# Nanobody edits against the cell division protein ZapA

A surface that mixes oily and charged side chains poses a double problem: a binder has to cover the nonpolar groups without stranding the charges away from water or a partner. This site on ZapA, a cell division protein from Bacteroidota, was such a surface, with aromatic, aliphatic, acidic and basic residues spread over helices and a loop.

Target sequence: MPEVSLKITIAGRTYPITVQTNERETVLQAASVLSEEIIRFEKEYDVRDKQDLLAMAALKIATLLVELKDKHNNTEPTLFNQLEDLHHLINRELPI

Starting nanobody: QVQLVESGGGLVQAGGSLRLSCAASGSISNFLIMGWYRQAPGKQREVVATSFFLGSTSYADSVKGRFTISRDNDKNTVDLQMNNLKPEDTADYYCRAADFNIRKKANHYWGQGTQVTVSS

The predicted pose of the binder on its target:
Amino acid sequence: MPEVSLKITIAGRTYPITVQTNERETVLQAASVLSEEIIRFEKEYDVRDKQDLLAMAALKIATLLVELKDKHNNTEPTLFNQLEDLHHLINRELPI
Amino acid sequence: QVQLVESGGGLVQAGGSLRLSCAASGSISNFLIMGWYRQAPGKQREVVATSFFLGSTSYADSVKGRFTISRDNDKNTVDLQMNNLKPEDTADYYCRAADFNIRKKANHYWGQGTQVTVSS
């Protein structure tokens, strides 16, 4: 897979990040999500310290990640089971 | 109910010092952030200083080096030591406290204010 270098700015600092070309949009979107949380926190609490801003934004994002991983590991049906559930729902709602 | 009560305001000559204090009472919780704001006549309220729970402090550029915020988390108090006061520091000073909630908007609490007047 070809690689590309991106310049990512987070909390006022710019980092060169090497990604695969098919990851470019995902990484740009992730950087945008993080930056939005930092700005939202800064405005809500009137806090300017970048370490505290990063810590709180990261805690919020990591909490969501842990919840998604718990949901995936414990209760998420397999792709096959998800398709079977949808198939049964469609047949109930749209009988032949 | 959370109530914030400010004290320590008054009249002081330019170059002087005052210490403001803010105490939280009622159903007390540990606040992530406590801070001081001010509003001069005819102006919008502005941040003066903020303090994280056992963490960093932040100051408005106009007060850096002259004002010091400090917290006592056991007493749920936040103080503002104001040194080398200038007439432009004249304002109503308000205490704020805020919790942090991952899923909900934070609760913000405000005091009623204390007047600081700095004469020439």

All structures and binding effects described here were predicted by a model, not measured at the bench. Numbering is sequential along each chain and follows no antibody scheme. Each variant was compared with the parent sequence, meaning the best design at that point. Edited residues always belonged to the binder, whose variable loops are called CDRs.

## Variant 1

The edits were Ile33 to Ser in CDR1, with Ala98 to Val and Phe100 to Leu in CDR3. The starting nanobody had no reliable placement on ZapA, so the old residues had no assignable contacts. Predicted affinity was lower. The variant's placement was also uncertain, leaving the result unexplained.

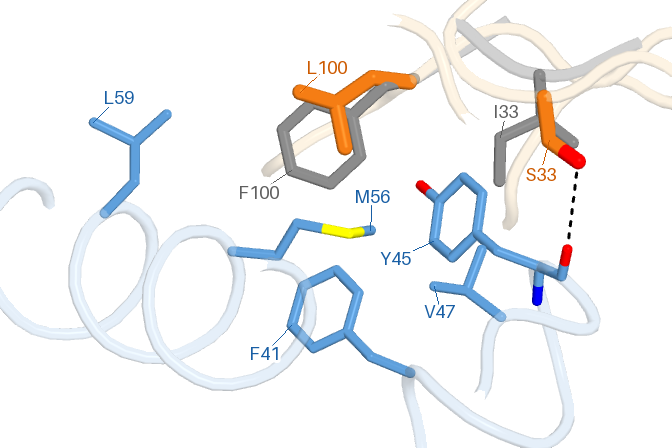
Phe100 to Leu and Ile33 to Ser, with old side chains gray, new ones orange, and target residues including Phe41, Tyr45 and Met56 blue. Dashes in these pictures mark polar contacts in a single prediction; only those that persist from model to model count as bonds in the text.

## Variant 2

Ser56 to Glu in CDR2 and Ile102 to Asp in CDR3 added two negative charges. The pair was computed to be unfavorable. Without a dependable complex, neither charge could be tied to a particular target residue.

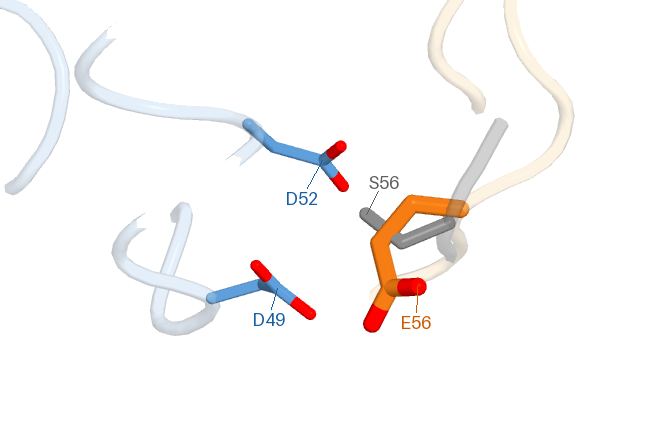
Ser56 to Glu near target Asp49 and Asp52, with the old binder laid onto the new pose.

## Variant 3

Thr50 to Leu in CDR2 and Arg96 to Ile in CDR3 replaced polar groups with hydrocarbon, while Ile102 to Val trimmed a side chain. Predicted affinity fell, and no trustworthy contacts emerged to explain why.

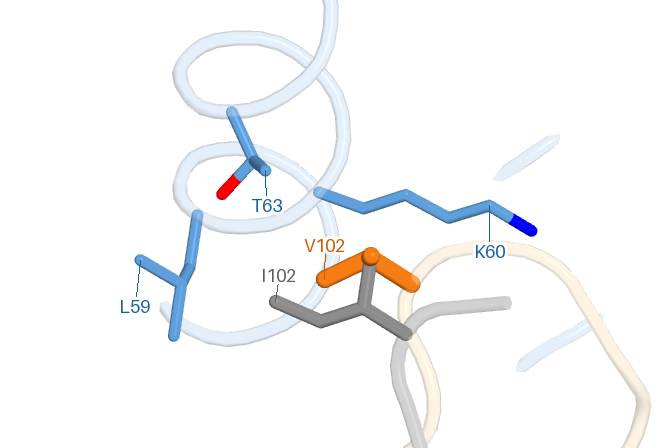
Ile102 to Val, with target Leu59, Lys60 and Thr63.

## Variant 4

Arg103 to Pro removed a positive charge and restricted the CDR3 backbone. This edit was computed to be unfavorable, and the binder's position remained unresolved.

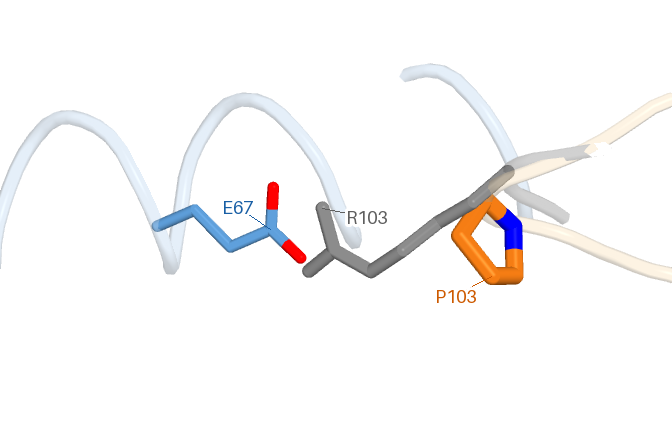
Arg103 to Pro, with target Glu67.

## Variant 5

Phe52 to Tyr added a hydroxyl in CDR2, while Ala98 to Gly and Asp99 to Ser shortened two CDR3 side chains. The result was lower predicted affinity, again with a complex too uncertain to interpret.

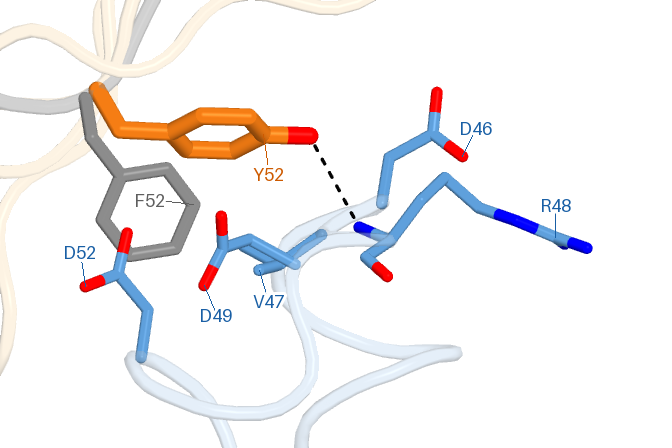
Phe52 to Tyr near target Asp46, Val47 and Asp52, with the old binder superimposed on the new pose.

## Variant 6

Phe52 to Lys and Tyr59 to Trp in CDR2 accompanied Lys105 to Asn in CDR3. Together they were computed to be unfavorable. No clear binding mode appeared.

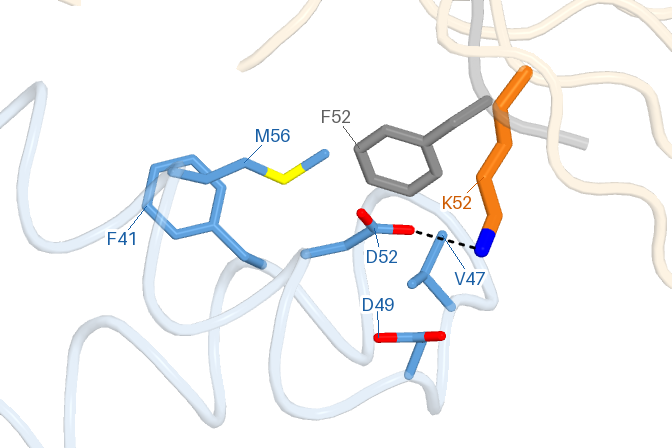
Phe52 to Lys, with target Val47, Asp49, Asp52 and Met56.

## Variant 7

Thr50 to Ile, Ser56 to Phe and Phe100 to Tyr each enlarged a side chain. Predicted affinity was lower and the placement stayed ambiguous, so the starting nanobody remained the parent sequence.

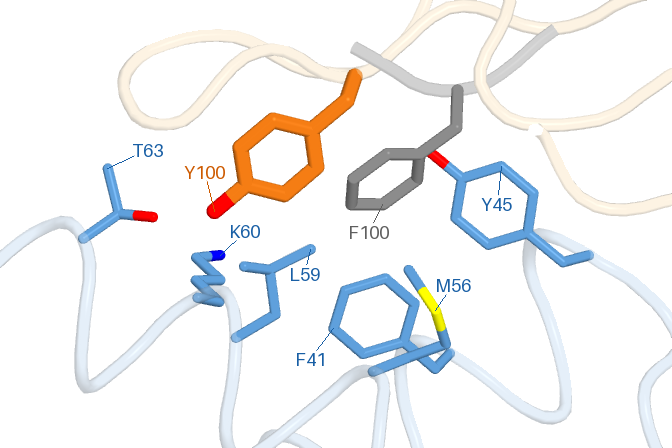
Phe100 to Tyr, with target Phe41, Tyr45, Met56 and Leu59.

## Variant 8

Thr50 to Val exchanged a hydroxyl for a methyl group while keeping the branched shape. Predicted affinity was higher, and the edit was carried forward.

The nanobody now took up a definite position, with Val50 grazing target Tyr45, Asp46 and Val47. Such light contact hardly explained the gain. A nonpolar group of similar size may have suited the edge of the interface or steadied nearby binder side chains.

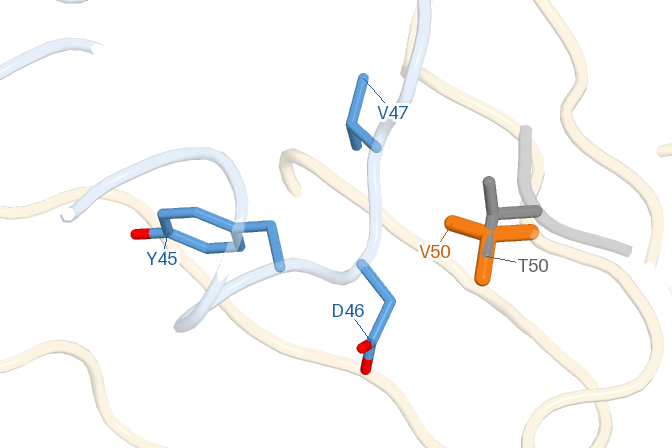
Thr50 to Val beside target Tyr45, Asp46 and Val47.

## Variant 9

The edits were Leu32 to Gly and Ile33 to Ser in CDR1, with Asp99 to Thr. Leu32 had rested against target Tyr45 and Met56, Ile33 had touched Tyr45, and the Asp99 backbone had hydrogen-bonded to that tyrosine. The set was computed to be favorable and entered the parent sequence.

Gly32 only brushed target Tyr45, but Ser33 stayed against it and hydrogen-bonded to its backbone. Thr99 kept the existing backbone bond. Binder Phe52, Phe53 and Leu54 gained contact with target Tyr45, Met56 and Asp52, respectively, while binder Phe100 left target Phe41 and binder Ile102 left target Thr63. A slimmer CDR1 plausibly let CDR2 approach, although no edit was isolated.

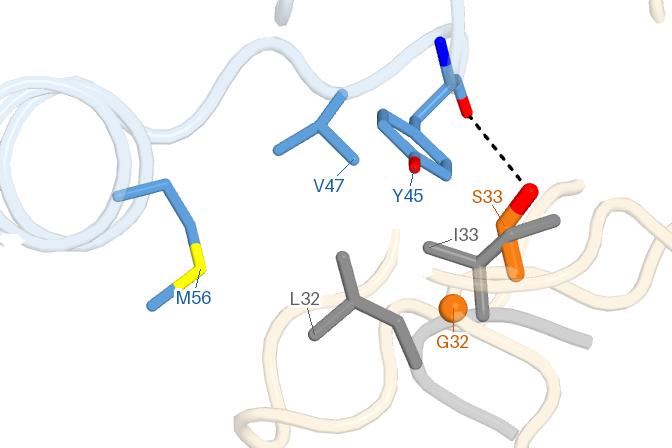
Ile33 to Ser and Leu32 to Gly, with target Tyr45, Val47 and Met56.

## Variant 10

Ala98 to Leu enlarged a methyl side chain that had sat against target Tyr45. Predicted affinity dropped. The binder could no longer be placed reliably, suggesting that the space beside the tyrosine was too tight for leucine.

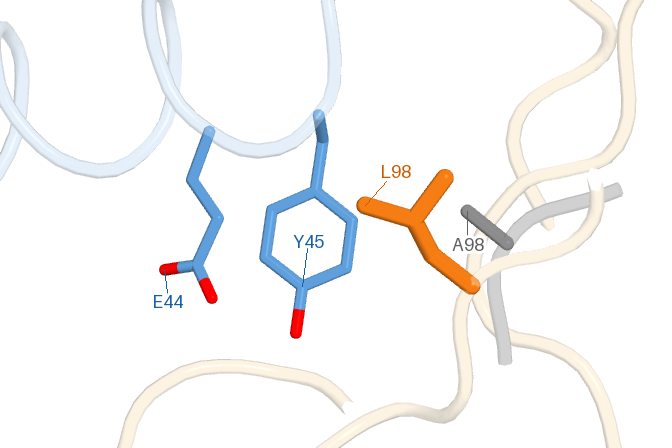
Ala98 to Leu near target Glu44 and Tyr45.

## Variant 11

Asn101 to Ser was paired with Ile102 to Leu. The Asn101 backbone had bonded to target Tyr45, and Ile102 had lain against target Leu59 and Lys60. Predicted affinity was essentially unchanged, and the parent sequence was retained.

Those interactions persisted, and Leu102 added a backbone hydrogen bond to target Arg40. The tolerance made chemical sense, since a backbone bond can survive a side-chain swap and leucine offers much the same hydrocarbon surface as isoleucine.

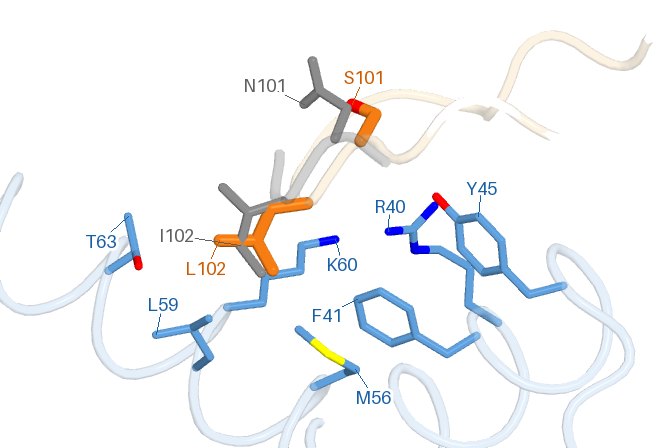
Ile102 to Leu and Asn101 to Ser, with target Arg40, Tyr45, Leu59 and Lys60.

## Variant 12

This variant combined Ser58 to Leu in CDR2, Ala98 to Gln and Ile102 to Lys. Ser58 had hydrogen-bonded to the backbone of target Arg48, Ala98 had touched target Tyr45, and Ile102 had met target Leu59 and Lys60. Predicted affinity was far lower.

No dependable placement survived. Losing the serine hydroxyl, crowding target Tyr45 and bringing a positive charge toward target Lys60 were all possible causes.

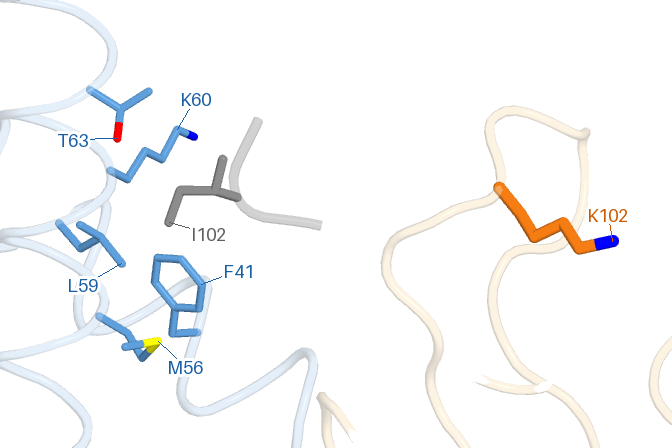
Ile102 to Lys near target Leu59, Lys60 and Thr63, with the variant laid onto the earlier design's pose.

## Variant 13

Val50 to Asn, Ser58 to Gln and Ala98 to Tyr altered residues that had contacted target Asp46, the Arg48 backbone and Tyr45, respectively. The combination was computed to be unfavorable, and the complex again became uncertain. Bulk at binder position 98 was a reasonable suspect given variant 10, though the other edits may have contributed.

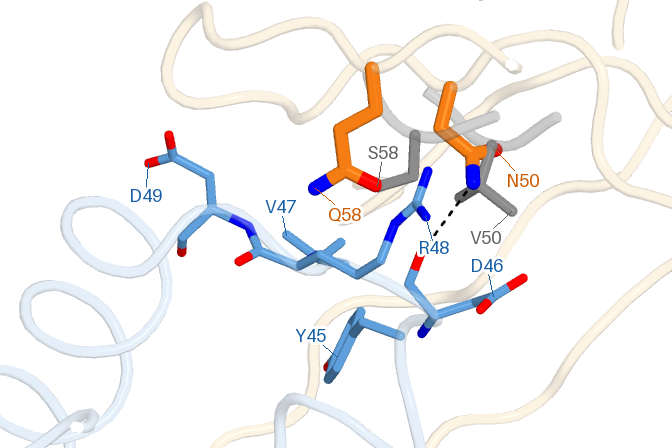
Ser58 to Gln and Val50 to Asn, with target Tyr45 through Asp49.

## Variant 14

Ala106 to Pro and His108 to Tyr changed the far end of CDR3. Ala106 had touched target Glu44 and Tyr45, with a backbone hydrogen bond to Glu44, and His108 had leaned on that glutamate. Predicted affinity rose, and both edits were kept.

Pro106 retained the packing but not the hydrogen bond, while Tyr108 bonded to the backbone of target Glu44. Binder Ser33 and Arg96 lost their bonds to the target backbone. Proline may have stiffened the loop usefully, or tyrosine's longer reach may have supplied a better-placed bond.

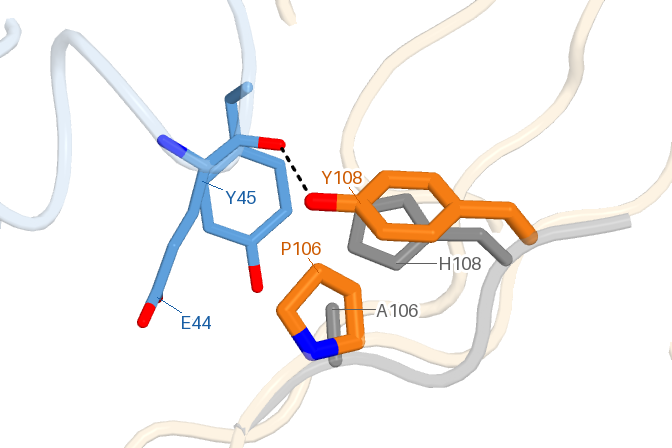
Ala106 to Pro and His108 to Tyr beside target Glu44 and Tyr45.

## Variant 15

The edits were Ser58 to Asn, Ile102 to Leu and Arg103 to Leu. Ser58 had touched target Arg48 and bonded to its backbone, and Ile102 had rested on target Leu59 and Lys60. Arg103 had contacted target Leu64 and formed a salt bridge with Glu67. The trio was computed to be favorable and joined the parent sequence.

Asn58 hydrogen-bonded to target Arg48 and the Asp46 backbone. Leu102 extended its contacts to target Thr63, Leu103 covered target Thr63 and Leu64, and binder Ser33 regained its bond to the target Tyr45 backbone. Exposed salt bridges often contribute little, so extra nonpolar burial may have outweighed this one. Leu102 had brought no clear gain in variant 11, which pointed tentatively to the other two edits.

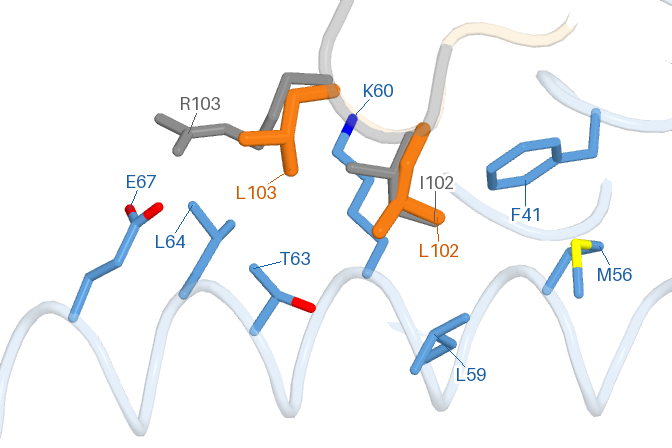
Ile102 to Leu and Arg103 to Leu, with target Leu59, Lys60, Thr63, Leu64 and Glu67.

## Variant 16

Val50 to Tyr, Phe52 to His and Ser56 to Arg all fell in CDR2. Val50 had touched target Asp46, and Phe52 had nestled among target Tyr45, Val47, Asp52 and Met56. Ser56 had contacted target Asp49 and hydrogen-bonded to Asp52. The set was computed to be strongly unfavorable.

Tyr50 still met target Asp46, His52 bonded to target Asp52, and Arg56 formed salt bridges with target Asp49 and Asp52. However, His52 no longer reached target Tyr45 or Met56, binder Ser33 lost its hold on that tyrosine, and binder Val47 left target Asp46. The new polar pairings apparently could not repay the lost packing.

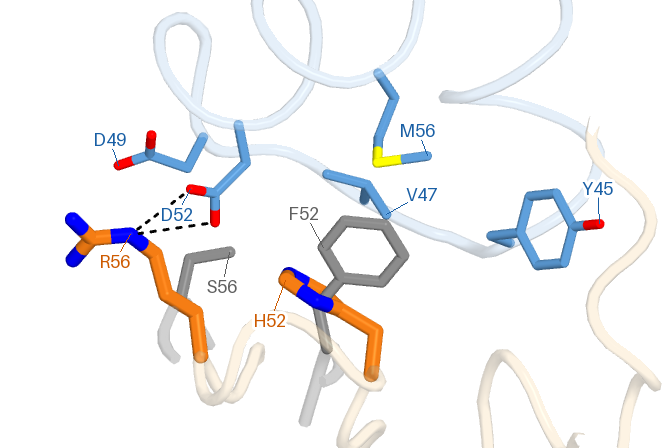
Phe52 to His and Ser56 to Arg, with target Tyr45, Val47, Asp49, Asp52 and Met56.

## Variant 17

Phe53 to Met came with Ser56 to His and Tyr108 to Arg. Phe53 had covered target Met56, Ser56 had engaged target Asp49 and Asp52, and Tyr108 had touched and hydrogen-bonded to target Glu44. Predicted affinity was lower.

His56 made hydrogen bonds with both aspartates, but Met53 found no stable partner and Arg108 only skimmed target Lys43 and Glu44. Binder Leu54 also withdrew from target Asp52 and Met56. Reduced coverage of the methionine and glutamate was a likely cost.

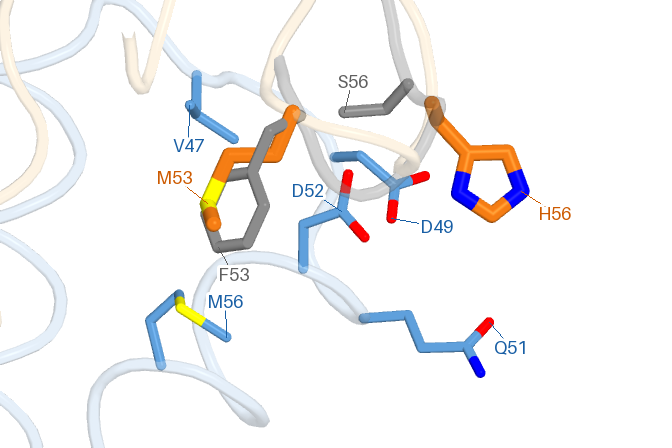
Ser56 to His and Phe53 to Met, with target Asp49, Asp52 and Met56.

## Variant 18

The edits were Phe53 to Lys, Leu103 to Tyr and Tyr108 to Ile. On the target, the first position had contacted Met56, the second Thr63 and Leu64, and the third Glu44. Predicted affinity fell sharply.

Lys53 made no lasting contact, and Ile108 lost the hydrogen bond to target Glu44. Tyr103 kept target Leu64 but traded Thr63 for a bond to Glu67, while binder Arg96 regained its bond to the target Glu44 backbone. As in variant 17, the aromatic residues at binder positions 53 and 108 were removed together, suggesting that at least one mattered.

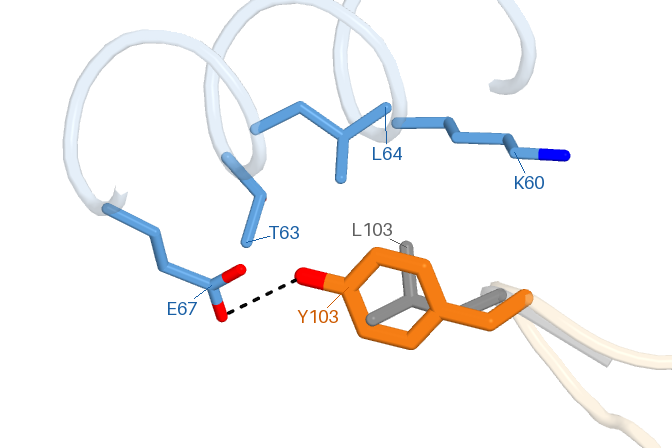
Leu103 to Tyr, with target Lys60, Thr63, Leu64 and Glu67.

## Variant 19

Leu54 to Gly was combined with Ala98 to Val and Phe100 to Leu. Leu54 had lain against target Asp52 and Met56, Ala98 against target Tyr45, and Phe100 against target Tyr45 and Met56. These edits were computed to be unfavorable.

Val98 and Leu100 kept the same partners, but Gly54 scarcely reached target Asp52, and binder Phe53 lost target Met56. Weakened CDR2 packing was the most visible explanation, although the CDR3 edits could not be excluded.

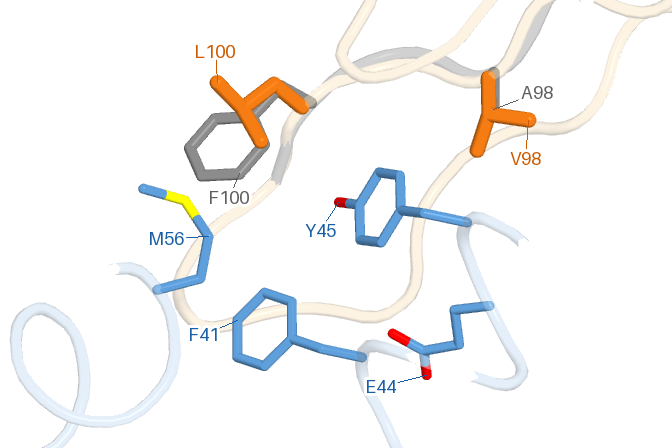
Phe100 to Leu and Ala98 to Val, with target Phe41, Glu44, Tyr45 and Met56.

## The best design and what the predictions favored

Variant 15 was the best overall, with far higher predicted affinity than the start and an interface modelled with moderate confidence. It carried Gly32, Ser33, Val50, Asn58, Thr99, Leu102, Leu103, Pro106 and Tyr108.

Final sequence: QVQLVESGGGLVQAGGSLRLSCAASGSISNFGSMGWYRQAPGKQREVVAVSFFLGSTNYADSVKGRFTISRDNDKNTVDLQMNNLKPEDTADYYCRAATFNLLKKPNYYWGQGTQVTVSS

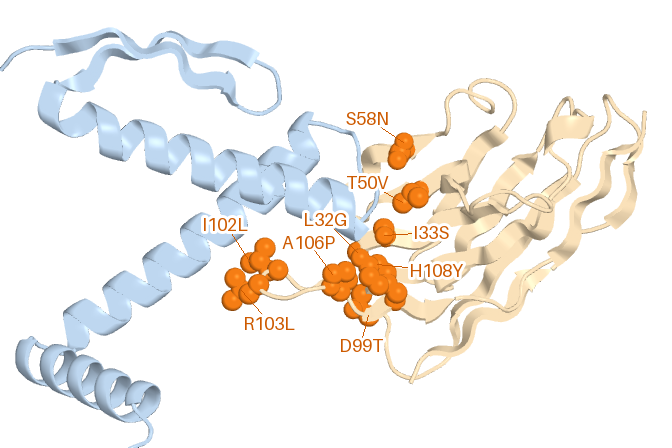
The whole final complex, with the target pale blue, the binder pale orange, and side chains that differ from the start as orange spheres.

The predictions favored a binder that enclosed target Tyr45 and Met56. Aromatic Phe52 and Phe100 on the binder touched both, while Phe53 and Leu54 added nonpolar cover over the methionine. Small residues at binder positions 32, 33 and 98 appeared to leave room for the tyrosine, which also hydrogen-bonded to the binder backbone at 99 and 101.

Around that center, they favored leucines at binder positions 102 and 103 along the target helix from Leu59 to Leu64, and Pro106 with Tyr108 beside target Glu44. Target Asp46 was met by compact Val50, a hydrogen bond from framework Tyr37 and a salt bridge from Arg96. The binder's neutral, polar Ser56 and Asn58 bonded to target Asp52 and Arg48, respectively.

The predictions disfavored a large side chain at binder position 98, and combinations that replaced the nonpolar residues at 52 to 54 or the tyrosine at 108. Most of these preferences rested on grouped edits, but added salt bridges and hydrogen bonds never rescued a variant that gave up CDR2 packing on target Tyr45 or Met56.